The target is a 4-carboxymuconolactone decarboxylase from Rhodobacterales: MSERMKQGMATRRRVLGNAHVDRAEAAKDGFDAPFQEMITEAAWGHVWSRGTITDRERSMLTIALLAGLGNDAELALHVRATANTGASREDVLEALMHVAIYAGVPRANHAIGIAKRTFEEMGAA

The starting binder is a nanobody, numbered sequentially along its chain: EVQLLESGGGLVQPGGSLRLSCAASGRTLGNYAVGWFRQAPGKGREFVATINWNGKNTYYGDSVKGRFTISRDNSKNTAYLQMNSLRAEDTAVYYCAAGGNGGRKFPNENLIHYWGQGTQVTVSS

In silico complex, binder last:
Amino acid sequence: MSERMKQGMATRRRVLGNAHVDRAEAAKDGFDAPFQEMITEAAWGHVWSRGTITDRERSMLTIALLAGLGNDAELALHVRATANTGASREDVLEALMHVAIYAGVPRANHAIGIAKRTFEEMGAA
Amino acid sequence: EVQLLESGGGLVQPGGSLRLSCAASGRTLGNYAVGWFRQAPGKGREFVATINWNGKNTYYGDSVKGRFTISRDNSKNTAYLQMNSLRAEDTAVYYCAAGGNGGRKFPNENLIHYWGQGTQVTVSS
């Protein structure tokens, strides 16, 4: 296993959480394994592992992009990831306010709904 | 400007109790996890307790578990640390901290956004 792959998996687990990664790894098979390896090295090993900005800041960027593009499932995943990256609920709101300006109020309003539901799920005892 | 203001510190005899308060201004504390840390003279800062944004999940350092209770009242923008059965080794400056949303069991200081000035707790032997 390459150094980048080892670093990528460690970063993926740090950001998305062990439970999520364990489920994803258990669901992986020969069909999607090459794709999962590529994104682990590229997204997690190369981009997220950079120290230039914090995990908190990367979460805010990722949430804004996913909200603006309308990718609901990945948006919910990355709102959940804020538990690990350190972004506050206020940080998520600030990111979505940017989406309102540059991608449109209806997109931001929809994304706020997803974030609210996701926080409710995260905070359930 | 965001301010976290601790109160309730003081001098207490061994076996006694104190209740610390952390009042926030400039930010809605309900958007953050809240933690308490302490620092005795000549030592590093030690994690004491944390509570997630809605108050449903709490975590404690081993040295205080069973004796200290963290709580919060978001309607008053305030968090609390009830300290019972105090010992000489509990003597320290206690810091309130806010950051993230509380998805981690043991908060990393790197995830803290705001620190209070601290309040002195002295347990006389």

The target's site centres on a short loop, G86 to S88, flanked by helices carrying T82, R89 and E90. It extends to helical R56 and the C-terminal stretch from F119 to A125. The nanobody's CDR1 meets target S88, R89 and E90, its CDR2 reaches R89 and the C-terminal stretch, and its CDR3 contacts R56, T82 and the loop.

Every structure and binding outcome here comes from computation rather than experiment. Swaps always refer to the binder, and each mutant is compared with the parent sequence, the best design so far.

## Mutant 1

Q: What does G103R/H113A do in CDR3?

A: It is predicted to impair binding severely, with no reliable complex modelled. In the parent sequence, H113 rests against target R56 and hydrogen-bonds to the G86 backbone, while G103 grazes A83. Alanine cannot supply that bond, and arginine may crowd A83.

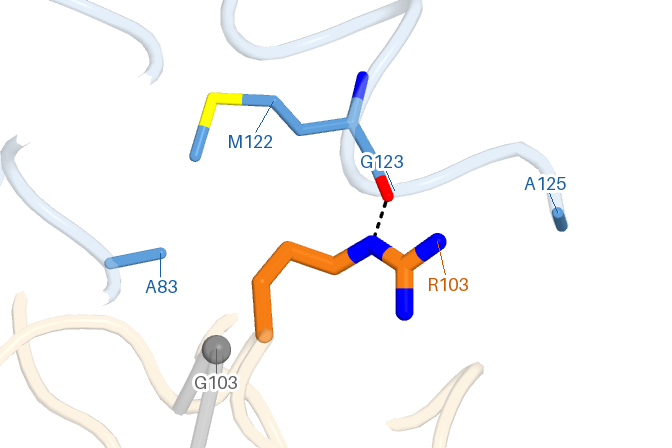
G103R near target A83, M122 and G123, with the old side chain gray, the new one orange and target residues blue. The close-ups each come from a single predicted structure, whose polar contacts are dashed; the text goes by what most predictions agree on, which may be fewer bonds.

## Mutant 2

Q: Can CDR3 trade two glycines for hydrophobic residues, as in G100F/G103I?

A: The pair is expected to reduce affinity sharply, and the binder's placement becomes uncertain. G100 originally makes a backbone hydrogen bond with target G86. So close an approach may leave no room for a ring, though isoleucine near A83 could also be responsible.

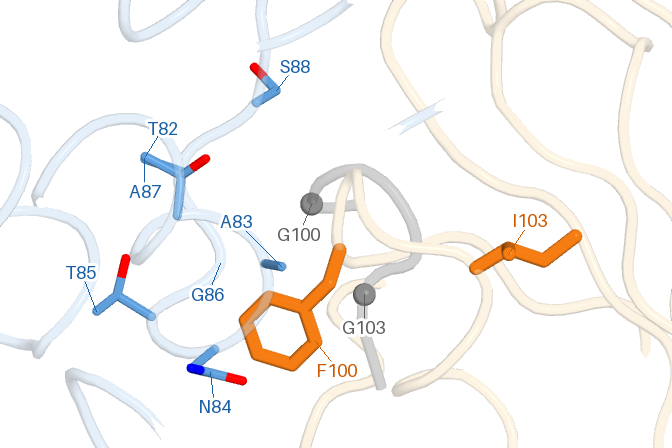
G100F/G103I beside target T82 through S88.

## Mutant 3

Q: How does N101H/R104K/L111A, all in CDR3, fare?

A: It is predicted to improve binding and becomes the parent sequence. N101 hydrogen-bonds to target T82 and the A87 backbone. Histidine keeps the T82 bond and trades the other for packing against A83, R89, F119 and M122, suggesting that a polar ring suits this partly hydrophobic spot.

Neither residue at binder position 104 holds a steady contact, and A111 only skims target G86. Elsewhere, binder W53, P107 and N110 gain contacts with target E120, N84 and T54, respectively. Histidine is the likeliest contributor, but it is not tested alone.

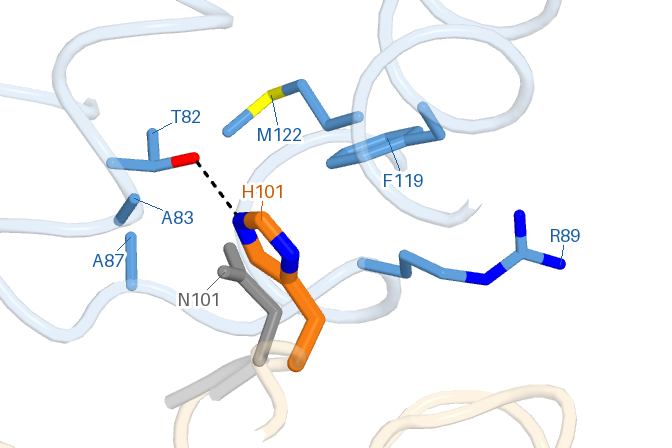
N101H among target T82, A83, R89, F119 and M122.

## Mutant 4

Q: What follows from R27W/Y32H/G100R, spanning CDR1 and CDR3?

A: A large loss of affinity is expected, and no dependable pose emerges. Target E90 normally receives a salt bridge from R27 and a hydrogen bond from Y32. Tryptophan removes the charge and histidine shortens the reach, while arginine adds bulk beside the target loop.

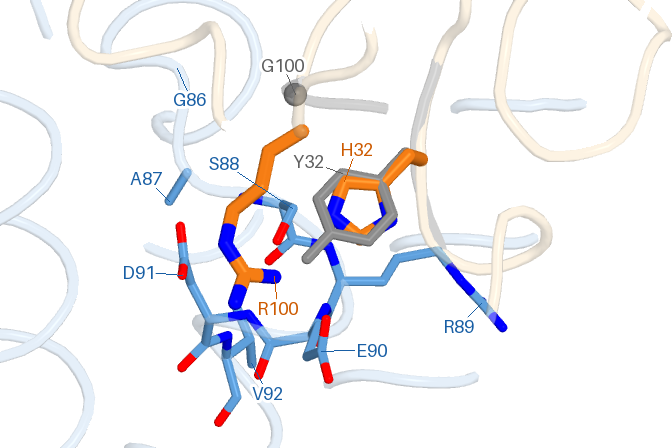
G100R and Y32H, laid onto the parent's pose, near target G86 through V92.

## Mutant 5

Q: And if G100R comes with other CDR3 swaps, in G100R/N108I/H113Y?

A: This too is predicted to impair binding greatly, leaving the complex unresolved. The parent's H113 hydrogen-bonds to both target R56 and the G86 backbone, a geometry the longer tyrosine may not match. N108 only brushes target N84, so positions 100 and 113 are the stronger suspects.

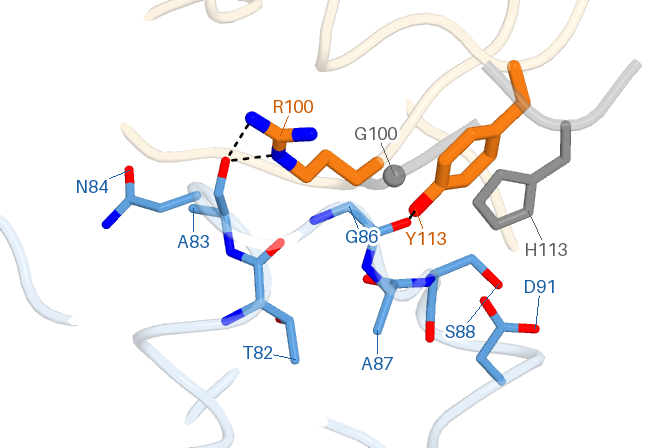
H113Y and G100R near target T82, G86, S88 and D91.

## Mutant 6

Q: What about Y32W/N108S/A111V, in CDR1 and CDR3?

A: The mutant is expected to reduce affinity. W32 still lies against target S88 but loses tyrosine's packing and hydrogen bond with E90, plausibly for want of the hydroxyl. S108 makes no lasting contact, and binder P107 and N110 lose theirs. New packing, including V111 against target G86, does not appear to compensate.

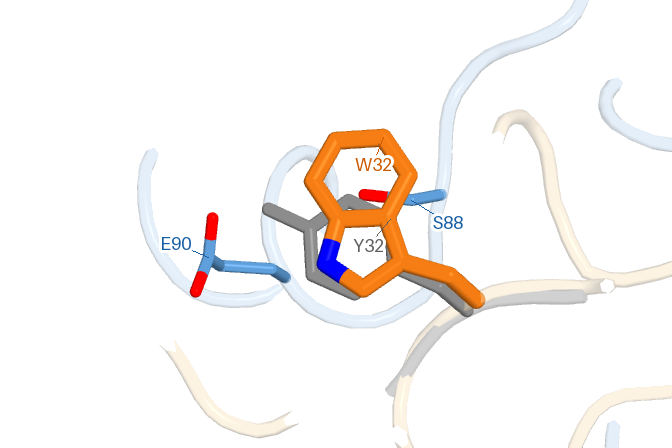
Y32W beside target S88 and E90.

## Mutant 7

Q: Where does G30A/H113R, in CDR1 and CDR3, lead?

A: It is predicted to impair binding. R113 gains a salt bridge with target D91, but gives up histidine's hydrogen bonds and puts positive charge beside target R56. A30, like glycine, hardly reaches R89. The lost bonds and repulsion probably outweigh the new bridge.

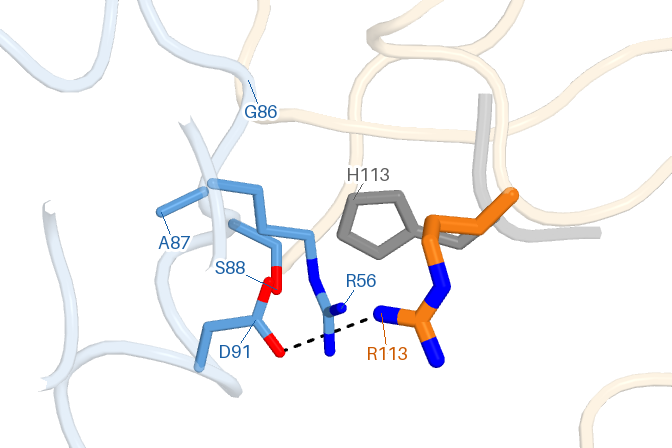
H113R with target R56, G86, S88 and D91.

## Mutant 8

Q: How does the binder respond to G30R/N31H/H101D, again in CDR1 and CDR3?

A: Predicted binding is badly impaired, with no trustworthy pose. N31 normally holds target R89 through hydrogen bonds that histidine may disturb, and R30 brings like charge near that arginine. Aspartate at 101 also replaces a ring with a charge next to target F119 and M122.

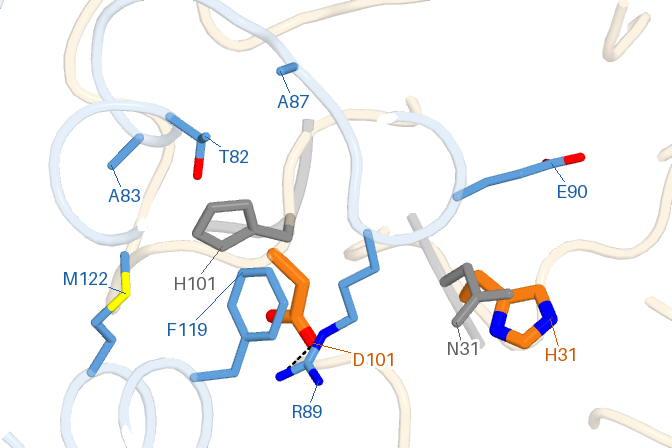
H101D and N31H near target T82, R89, E90, F119 and M122.

## Mutant 9

Q: What happens with one swap in each CDR, Y32R/N54S/P107E?

A: The combination is expected to reduce affinity steeply, and the model cannot settle on a complex. Arginine might seem suited to target E90, but it discards the tyrosine ring resting on S88. P107E replaces a rigid residue packed against target N84, while N54 has only slight contact with G123. The cause cannot be singled out.

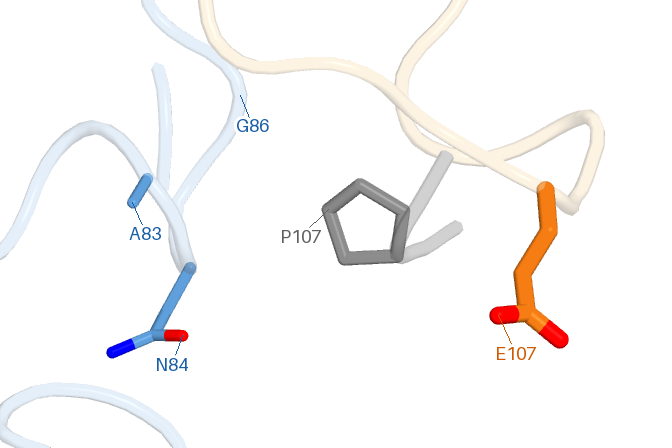
P107E, laid onto the parent's pose, near target A83, N84 and G86.

## Mutant 10

Q: Suppose Y32R joins two CDR2 swaps, giving Y32R/N52D/N57K?

A: Again the swaps are predicted to impair binding heavily, with the pose undetermined. Both asparagines sit loosely by the target's C-terminal stretch, and both become charged. Losing tyrosine's hold on S88 and E90 is a plausible cause shared with the previous mutant.

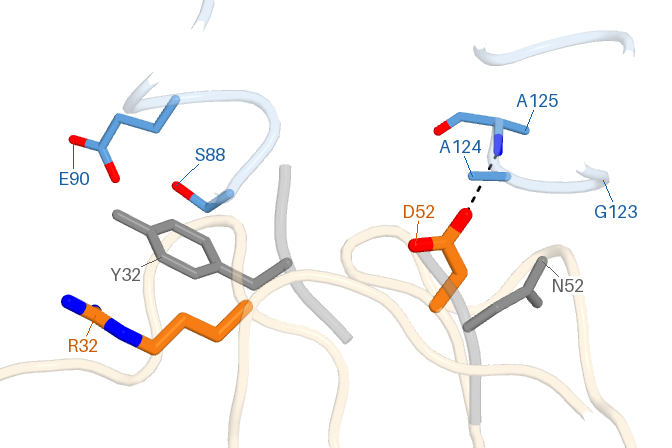
Y32R and N52D near target S88, E90 and G123 through A125.

## Mutant 11

Q: What comes of N57Q/A111L, in CDR2 and CDR3?

A: This pair is expected to enhance affinity and is carried forward as the parent sequence. Where N57 only skirts the target, Q57 hydrogen-bonds to the backbone of M122 and A124 and packs against G123. Its extra methylene probably brings the amide within reach.

Binder N52 also gains a bond to the G123 backbone, and the restored L111 rests on target G86, although P107 and N110 lose their contacts. The two swaps' contributions cannot be separated.

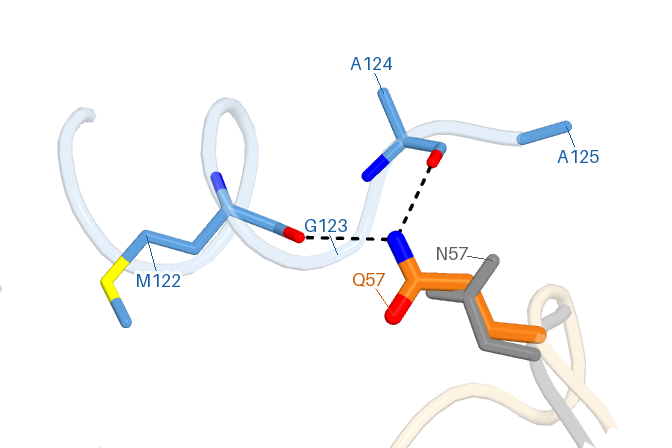
N57Q alongside target M122 through A125.

## Mutant 12

Q: What is the effect of G30S/N31S/H101N, in CDR1 and CDR3?

A: Affinity is expected to be reduced. S30 adds a backbone hydrogen bond to target R89, but S31 keeps only the backbone bond of asparagine's two kinds of link to that residue. N101 bonds to T82 and A87 as before, giving up histidine's broad packing. This fits a benefit from the ring without proving it.

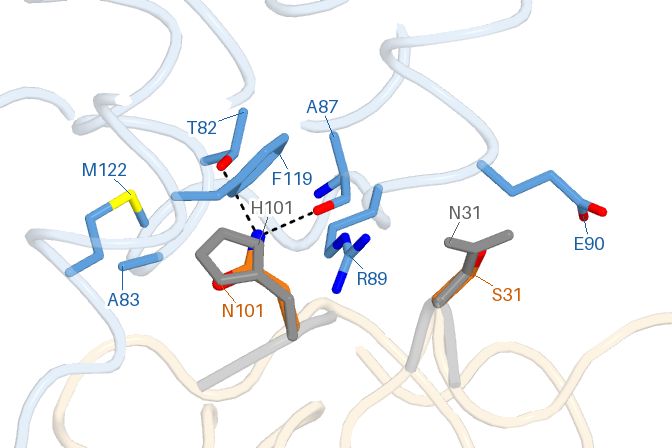
H101N and N31S near target T82, A87, R89, E90 and F119.

## Mutant 13

Q: Is there room for N31G/N54W, in CDR1 and CDR2?

A: These swaps are predicted to impair binding markedly, and no credible pose results. Glycine removes the side chain that engages target R89 and E90. N54 hydrogen-bonds to the G123 backbone in this parent, and a bulky indole may not fit in its place.

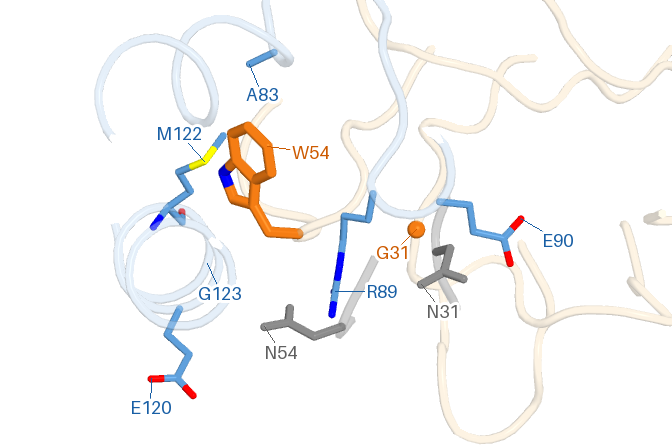
N31G and N54W near target R89, E90, M122 and G123.

## Mutant 14

Q: What if an aromatic leaves CDR1 and one enters CDR3, through Y32I/G100Y?

A: The mutant is expected to reduce affinity drastically, with no well-defined complex. Isoleucine has no hydroxyl for target E90, and tyrosine must fit where glycine runs alongside G86 through R89. Either could account for the result.

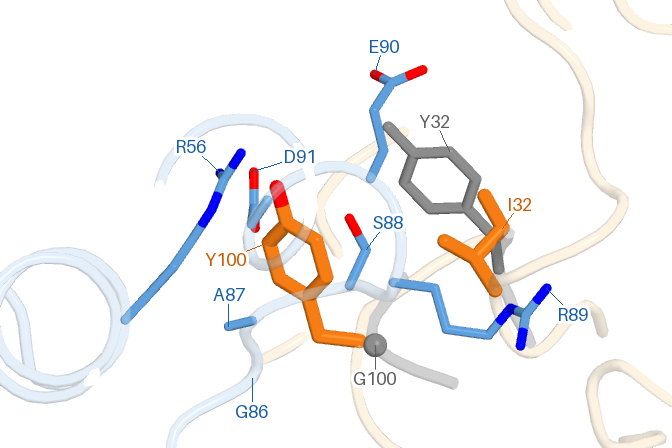
G100Y and Y32I, laid onto the parent's pose, near target R56 and G86 through D91.

## Mutant 15

Q: How does W53E/K56V/H101L, in CDR2 and CDR3, compare?

A: It is predicted to impair binding profoundly, leaving the placement in doubt. W53 covers target R89, F119 and E120, so glutamate sacrifices a broad surface and may be repelled by E120. Leucine cannot make histidine's bond to T82, and valine may fall short of target A125, which binder K56 touches.

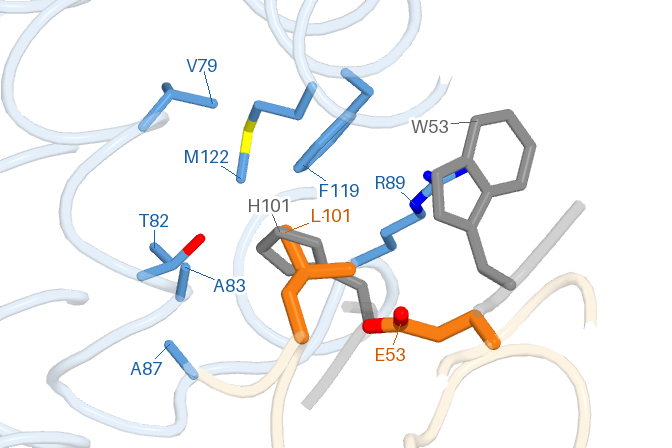
H101L and W53E near target T82, R89, F119 and M122.

## Mutant 16

Q: What do the small swaps N52D/G100S do in CDR2 and CDR3?

A: They are expected to reduce affinity greatly, although a complex is still modelled. D52 loses asparagine's bond to the target G123 backbone, plausibly because aspartate cannot donate to a carbonyl, and binder K56 loses contact with A125. S100 gains a bond to the T82 backbone and packs against G86, so the contacts do not fully explain so large a drop.

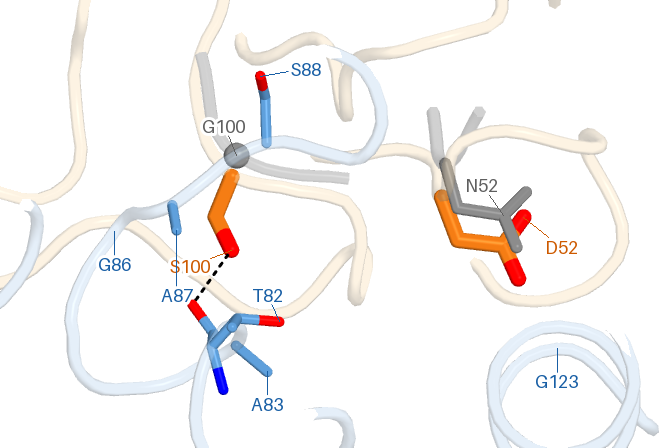
G100S and N52D near target T82, G86, S88 and G123.

## The final design

Mutant 11 is the best overall, carrying N57Q/N101H/R104K relative to the start: EVQLLESGGGLVQPGGSLRLSCAASGRTLGNYAVGWFRQAPGKGREFVATINWNGKQTYYGDSVKGRFTISRDNSKNTAYLQMNSLRAEDTAVYYCAAGGHGGKKFPNENLIHYWGQGTQVTVSS

Its interface is modelled with confidence, and it is predicted to bind far better than the starting nanobody.

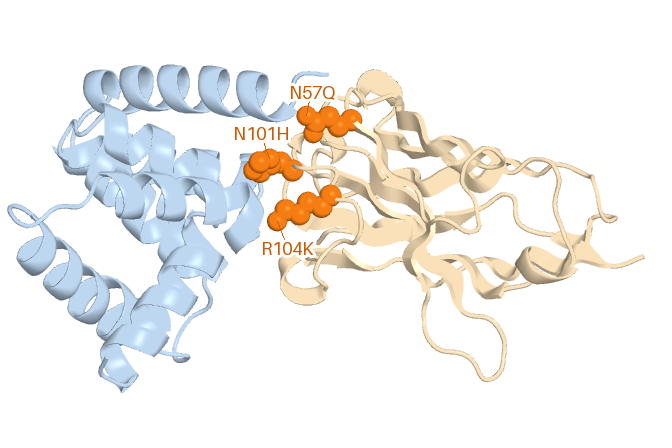
The final complex, with the target pale blue, the binder pale orange and side chains that differ from the start as orange spheres.

## What this target wants

Every mutant combines swaps, so preferences at single positions are inferences. In CDR1, the predictions favor positive R27 and the hydroxyl-bearing ring of Y32 for target E90, with the N31 amide on R89. In CDR2, they favor aromatic W53 against target R89 and F119, and neutral amides at 52, 54 and 57 for the C-terminal backbone, with glutamine's reach at 57.

In CDR3, they favor histidine at 101, bonding to target T82 while packing against F119 and M122, and at 113, meeting R56 and G86. Leucine at 111 adds packing on G86.

The predictions argue against replacing G100 or Y32, since every mutant that does so fares worse. They also discourage bulk at binder 103, acidic residues at 52, 53 or 101, and positive charge beside target R56.